# Minibinder mutations against a Paenibacillaceae XRE-family regulator

The target was a transcriptional regulator from Paenibacillaceae containing an XRE-family HTH domain.

Target sequence (possibly one domain of the protein): MSLGKRLRQLRRQRKWSQEQVARQIGVTRSAYSHYEINSRQPVYDTICKLSVLFEVSIDYLINPDIEDVEPVKTKILLQLWQAMDEVDKDHTLNMMAHVVKQSTAEEY

Starting binder sequence: SNEGLTRAERKEKLILEIISIIADIIQLIIEFIKLVFKFIAGLGKGISEEQKEKLQEQLKMYIESIGDQIEEFINLLIKYRENFL

Backbone model:
């Protein structure tokens, strides 16, 4: 996924305008809109500000090979995982594997 | 800063921002049309599936950006009505 598409998704998830994001990172709305369509690449300092603003790693923003993973849900999952004992972890893994198998199975 | 501005000056800045976003929308539409013609020409030349997917993604991004700019334009009009009408 491109940097521009990731920026748009992160902004839309928070229901922010392009103007609101642009103000927070110190660029014009027009410049920010060009970042979202990949017609202009932000400089490194701007990428760092976007990373802080959206609470994502710089690697998530710039690496096209990283999956589109929701960082808030991932953090919540890790917190829940760390709070479980080993028996509950095993049960949870089995239930997740069962759900994935059902979701990918043809049941027609 | 905008905090030191009179009401008339804040009104003028908002009007200029509205004009700016209209100009940006027009430019995006022009660039979108150019990209549509590039895509059609590419199909006639037999572009690769990778090139086709890239152009389709670019077309989608322009459509989404135009929609976002229209949303922001509407919000600026609402802000103008609430603060100055």
């Amino acid at each position: 996924m491109s940097l521009g598409k990731r920026l748009r998704q992160l902004r839309r998830q928070r229901k922010w305008s392009q103007e609101q994001v642009a103000r927070q990172i110190g660029v014009t709305r027009s410049a920010y809109s060009h970042y979202e369509i990949n017609s202009r690449q932000p400089v490194y300092d701007t990428i760092c500000k976007l990373s802080v603003l959206f609470e994502v790693s710089i690697d998530y923003l710039i690496n096209p090979d990283i999956e589109d993973v929701e960082p808030v849900k991932t953090k919540i999952l890790l917190q829940l995982w760390q709070a479980m004992d080993e028996v509950d972890k095993d049960h949870t893994l089995n239930m997740m594997a069962h759900v994935v198998k059902q979701s990918t199975a043809e049941e027609y | 800063s905008n905090e030191g501005l009179t009401r008339a000056e804040r009104k003028e800045k908002l009007i200029l921002e509205i004009i700016s976003i209209i100009a940006d929308i027009i430019q995006l539409i022009i660039e979108f049309i150019k990209l549509v013609f590039k895509f059609i020409a590419g199909l006639g030349k037999g572009i690769s599936e990778e090139q086709k997917e890239k152009l389709q993604e670019q077309l989608k991004m322009y459509i989404e950006s135009i929609g976002d700019q229209i949303e922001e334009f509407i919000n600026l009009l609402i802000k103008y009505r609430e603060n100055f009408l």

All structures and outcomes described here were computed rather than measured, and they remain unverified predictions.

## L28→W

The binder carrying L28→W, in helix 1, underperformed the starting design, which served as the reference, in predicted binding. The mutation replaced an aliphatic side chain with a bulky indole. Neither binder could be placed reliably on the target, so no contact explained the loss.

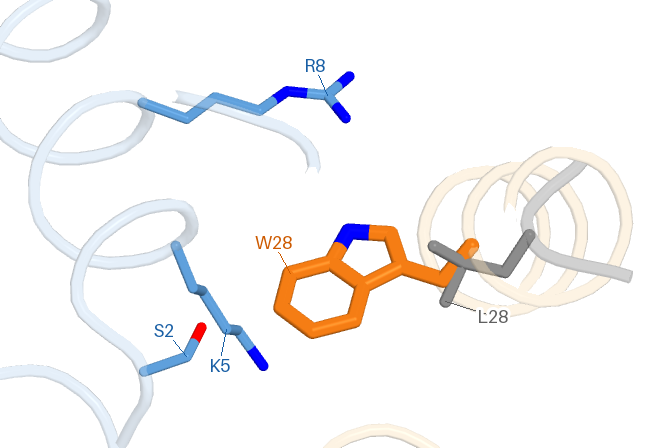
L28→W near target S2, K5 and R8, with the old binder laid onto the new pose, the old side chain in gray, the new one in orange and target residues in blue. Each close-up shows one of several predicted models, with close polar atoms joined by dashes; the text goes by what most predictions agree on, which may be fewer bonds.

## M61→F

The M61→F variant's engagement with the target likely weakened. A rigid aromatic ring took the place of a flexible methionine in helix 2, but the binding mode was uncertain both before and after, leaving the cause open.

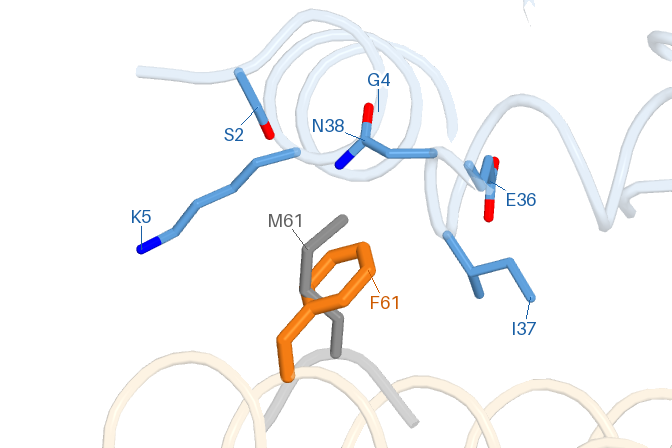
M61→F with target S2, G4, K5, E36, I37 and N38.

## K11→A and F37→L

Introducing K11→A and F37→L into helix 1 left predicted affinity about unchanged. One mutation removed a positive charge and the other shrank a hydrophobic side chain. The binder still had no dependable position on the target, and neither mutation was kept.

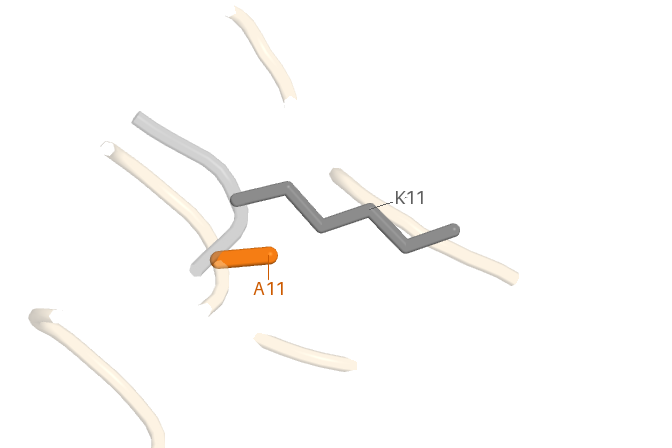
K11→A, with no target residue close enough to draw.

## L28→F and Y62→F

Combining L28→F in helix 1 with Y62→F in helix 2 gave a predicted affinity loss. The binder gained a ring at position 28 and lost a hydroxyl at position 62. No clear interface emerged, and the effects of the mutations could not be separated.

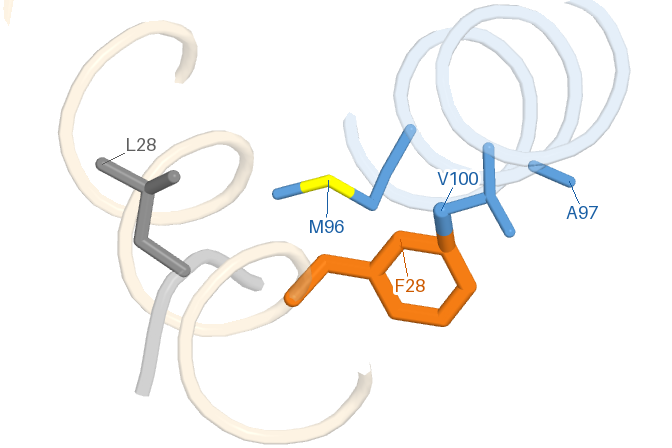
L28→F near target M96, A97 and V100, with the old binder laid onto the new pose.

## Y62→E

With Y62→E, the binder fell short of the reference in modelled binding. This exchanged a large aromatic surface on helix 2 for a carboxylate. The binder's placement remained ambiguous, so the decline could not be traced to a particular interaction.

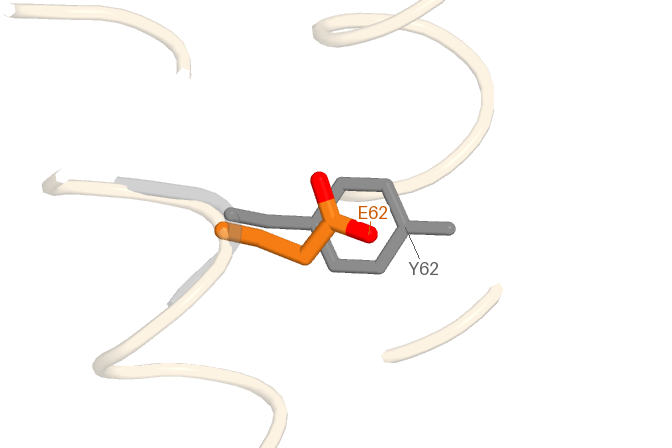
Y62→E, with the old binder laid onto the new pose and no target residue in drawing range.

## E57→W

Target engagement likely faded in the E57→W variant. Helix 2 lost a negative charge and acquired a large, mostly nonpolar ring system. Neither version settled convincingly on the target, so it was unclear which property mattered.

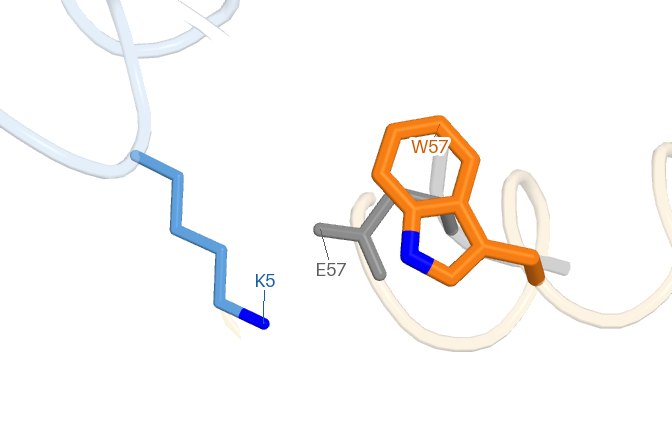
E57→W beside target K5.

## E64→R and D68→Q

Making the E64→R and D68→Q mutations decreased computed affinity. They sat a turn apart on helix 2, where they reversed one negative charge and neutralized another. A less acidic helix may have suited the target poorly, although there were no trustworthy contacts to confirm this.

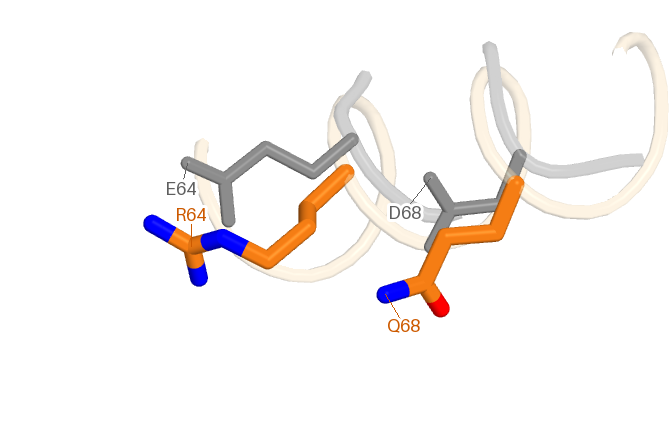
E64→R and D68→Q, with the old binder laid onto the new pose and no target residue near enough to draw.

## L28→W and E64→W

The variant pairing L28→W with E64→W came out lower in predicted affinity. A tryptophan on each helix did not produce a well-defined complex. L28→W had already been unfavorable alone, so this loss could not be assigned to E64→W.

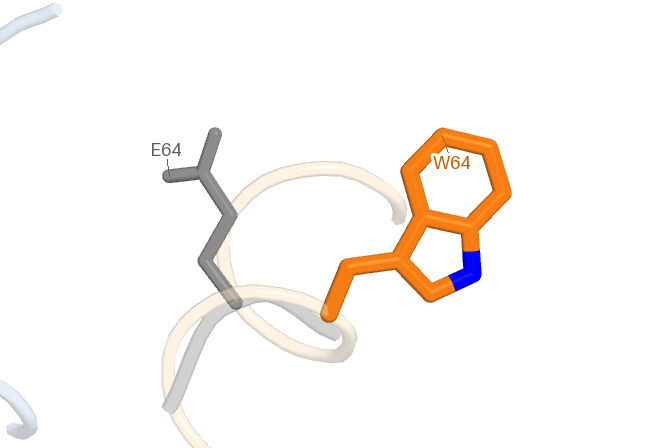
E64→W, with the old binder laid onto the new pose and no target residue in drawing range.

## L28→V

The binder bearing L28→V was predicted to bind less well than the reference. Valine is smaller than leucine and less favorable in a helix. Larger and smaller replacements had now both fared worse, suggesting that leucine suited this position, though no reliable interface showed why.

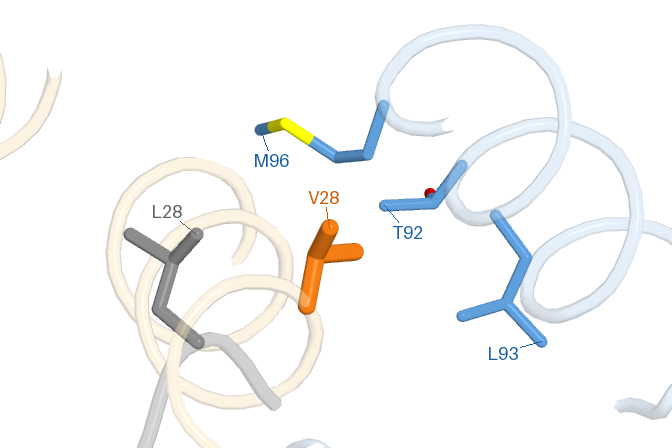
L28→V near target T92, L93 and M96, with the old binder laid onto the new pose.

## L55→E

The L55→E variant's engagement with the target likely strengthened, and it became the reference. The binder now adopted a defined position, with its M61 against target I37 and its E64 paired with target R8.

E55 itself, in helix 2, made no consistent contact with the target, so the benefit was presumably indirect. Replacing a hydrophobic side chain with an acid may have discouraged competing orientations or improved overall charge complementarity with a basic site.

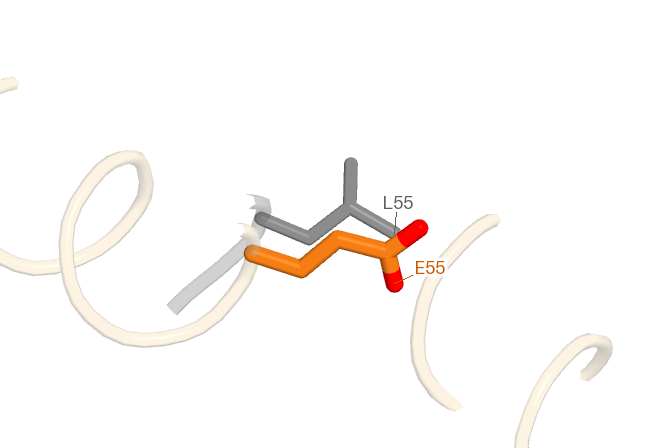
L55→E, with no target residue close enough to draw.

## E64→Q

Introducing E64→Q into the new reference sharply decreased predicted affinity. Binder E64 had rested against target R8 and formed a salt bridge with it. Glutamine kept roughly the same shape without the charge, and the complex was no longer well defined. In this sequence background, the binding mode appeared to depend on that charge pair.

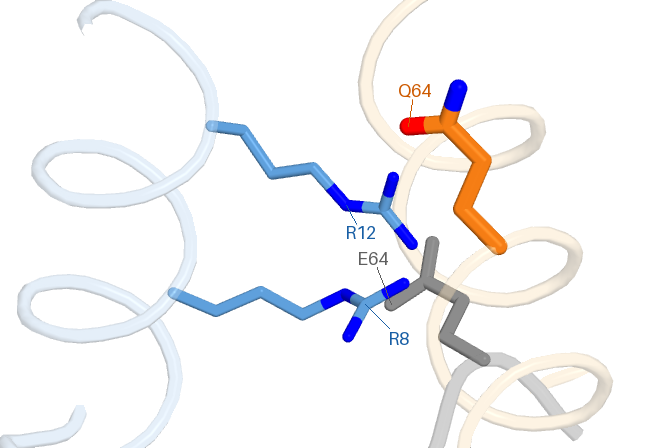
E64→Q with target R8 and R12.

## S65→I

The S65→I mutation, in helix 2, led to a predicted affinity loss. Binder S65 had only grazed target S33 and I37, and with isoleucine the binder lost its reliable placement. A branched, nonpolar side chain may have fitted poorly beside target S33, whose hydroxyl it could not hydrogen-bond with.

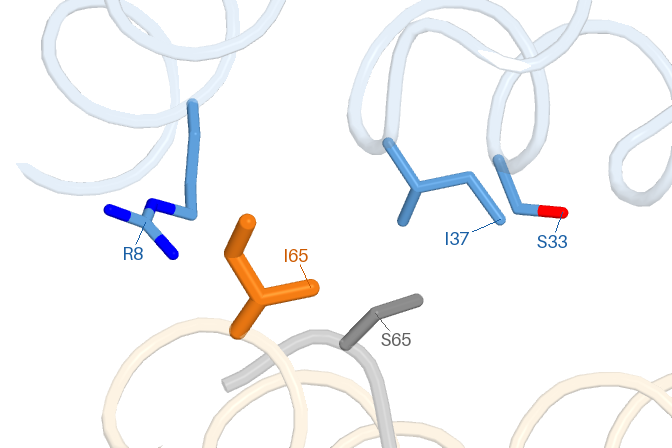
S65→I with target R8, S33 and I37.

## M61→R

The binder carrying M61→R fell far below the reference in modelled binding. Binder M61 had made hydrophobic contact with target I37, whereas the variant had no convincing bound arrangement. Arginine probably sacrificed that nonpolar fit while bringing positive charge toward target K5 and R8.

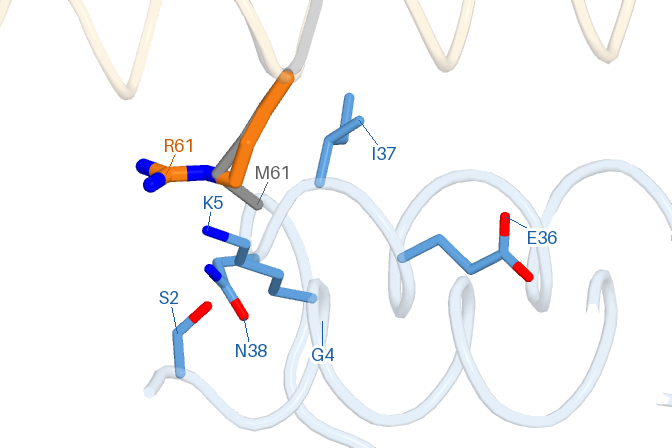
M61→R among target S2, G4, K5, E36, I37 and N38, with the variant laid onto the earlier design's pose.

## I19→F and E64→D

With I19→F and E64→D together, engagement with the target likely increased, and both mutations joined L55→E in the reference. Binder D64, though shorter than glutamate, preserved the packing and salt bridge with target R8. Position 19, in helix 1, had no persistent target contact as either isoleucine or phenylalanine.

The shorter acid might have restrained the charge pair, or the ring might have altered packing within the binder. The contacts did not distinguish these possibilities, and this variant alone could not credit either mutation.

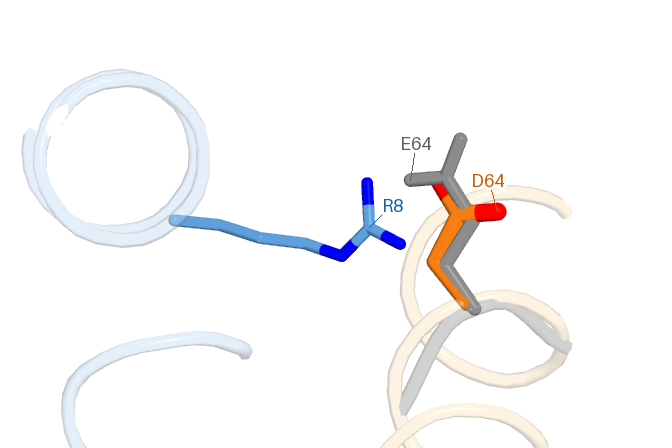
E64→D beside target R8.

## D64→Q

Introducing D64→Q left predicted affinity roughly where it was, and the reference retained D64. Binder Q64 still lay against target R8, but the salt bridge was gone.

This contrasted with the large loss from E64→Q. The two Q64 variants differed only at position 19, which suggested that F19 helped maintain the binding mode and made the charge at position 64 less important. How it did so was not evident from the contacts.

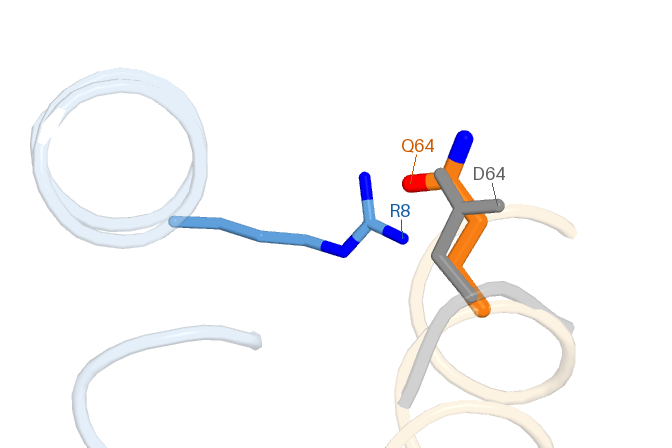
D64→Q beside target R8.

## M61→Q and E72→P

The variant with M61→Q and E72→P showed a large predicted affinity loss. In the reference, binder M61 had nestled against target G4 and I37. Binder E72 had lain along target S17 and Q18, hydrogen-bonding to the backbone of target Q18 and E19.

The variant could not be positioned with confidence. Glutamine made a hydrophobic contact polar, while proline removed the carboxylate and risked kinking helix 2. Either mutation, or both, could have caused the drop.

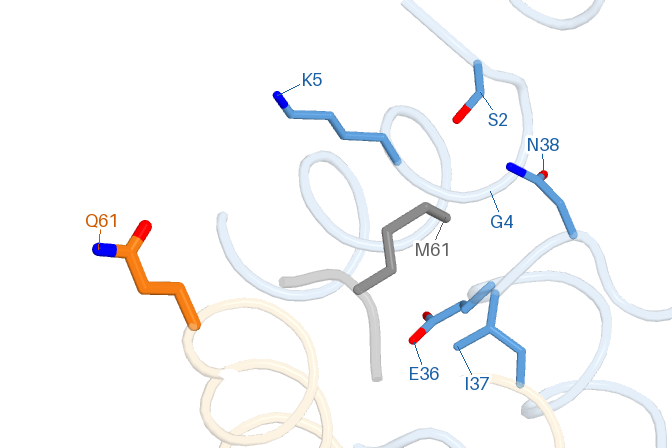
M61→Q among target S2, G4, K5, E36, I37 and N38, with the variant laid onto the earlier design's pose.

## K13→E

Carrying K13→E in helix 1, the binder underperformed the reference in predicted binding. Neither side chain touched the target consistently, so direct contacts did not explain the result. The charge reversal may have introduced repulsion with binder E9 and E17, each about a helical turn away.

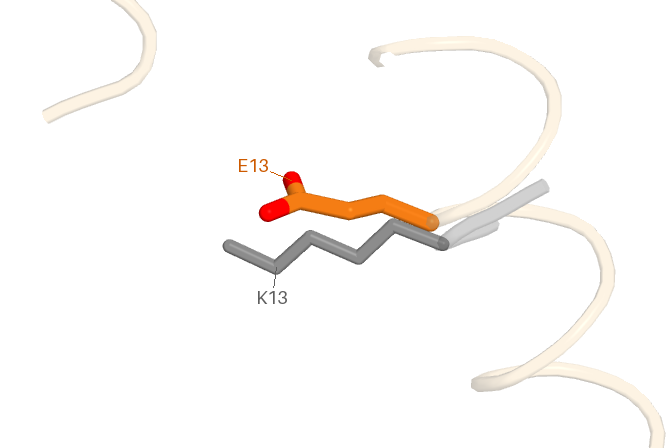
K13→E, with no target residue close enough to draw.

## S65→D

The S65→D variant's engagement with the target likely fell steeply. Binder S65 had just brushed target I37, and aspartate left the binding mode unresolved. A carboxylate here may have been costly to shield from water, or been repelled by nearby target E36.

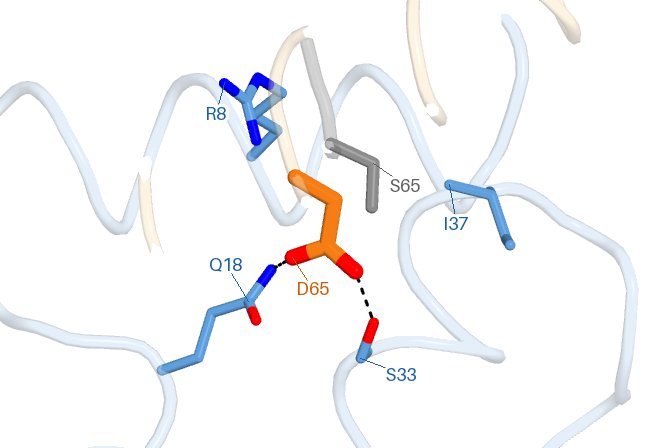
S65→D with target R8, Q18, S33 and I37.

## S65→N

Introducing S65→N greatly increased predicted affinity, and the mutation was kept. Where serine had scarcely reached target I37, binder N65 packed against it and hydrogen-bonded to target Q18 and S33, including the S33 backbone. Elsewhere, binder E31 gained a hydrogen bond to target H34 and binder Q69 gained one to target Q18, while binder D24 lost its hydrogen bond to target S30.

Asparagine is close in size to aspartate, but its neutral amide can donate hydrogen bonds as well as accept them. This offered a plausible reading of the whole series: serine was too short, isoleucine lacked polar groups, and aspartate brought a charge without a donor.

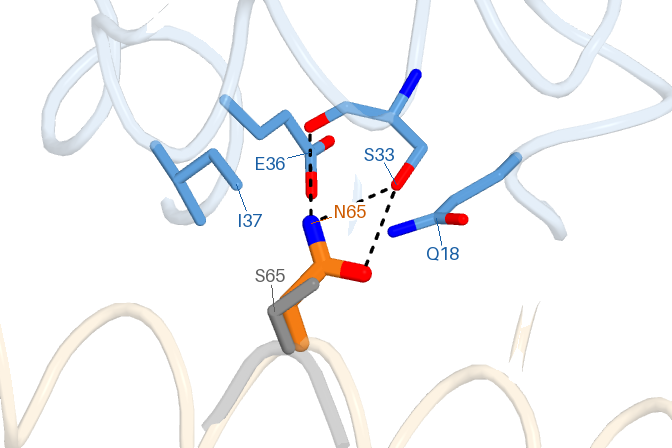
S65→N with target Q18, S33, E36 and I37.

## The design with I19→F, L55→E, E64→D and S65→N

The best design overall carried I19→F, L55→E, E64→D and S65→N. Its predicted binding was far better than that of the starting design, and its interface was modelled with confidence.

Final binder sequence: SNEGLTRAERKEKLILEIFSIIADIIQLIIEFIKLVFKFIAGLGKGISEEQKEKEQEQLKMYIDNIGDQIEEFINLLIKYRENFL

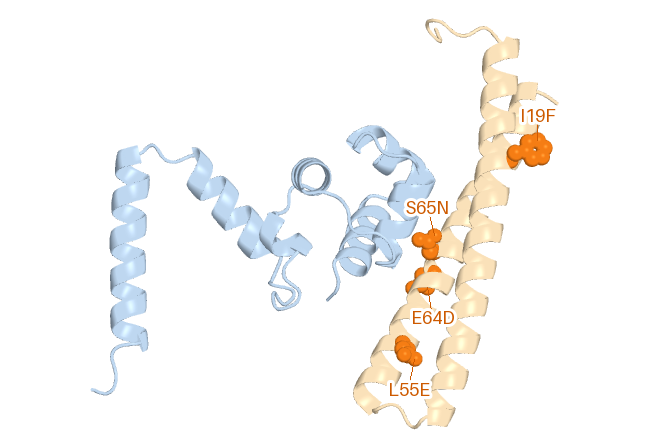
The whole final complex, with the target in pale blue, the binder in pale orange and the side chains that differ from the start as orange spheres.

## What the predictions favored for this target

The predictions favored an interface carried mainly by binder helix 2, with nonpolar packing next to neutral hydrogen-bonding groups. Binder M61 lay against target G4, K5 and I37. Binder Y62 also covered I37, and binder Q58 hydrogen-bonded to that residue's backbone. Alongside them, the amides of binder N65 and Q69 engaged target Q18 and S33, with Q69 also reaching target R29.

Around this center, acidic side chains complemented the target's basic residues. Salt bridges linked binder E57 to target K5, binder D64 to target R8, binder D68 to target R8, R11 and R12, and binder E71 to target R12. Binder E72 hydrogen-bonded to the backbone of target Q18. From helix 1, binder I21 and D24 packed against target R29, with D24 adding a salt bridge, and binder E31 hydrogen-bonded to target H34. Many of these positions were never mutated individually, so their preferences were inferred from the modelled structure.

Some like charges remained close: binder K13 to target R23, binder E17 to target E19, and binder D68 to target E36. Such proximity was not enough to justify a charge reversal, as K13→E showed.

Overall, the predictions favored a flexible hydrophobic methionine at binder position 61 and a short, neutral amide at 65. An acid was the safer choice at 64, where glutamine was tolerated only alongside F19. Outside the direct contacts, they supported keeping binder E55, F19, K13 and L28. They argued against arginine or phenylalanine at 61, glutamate at 62, tryptophan at 57, isoleucine or aspartate at 65, and the combination of a polar residue at 61 with proline at 72.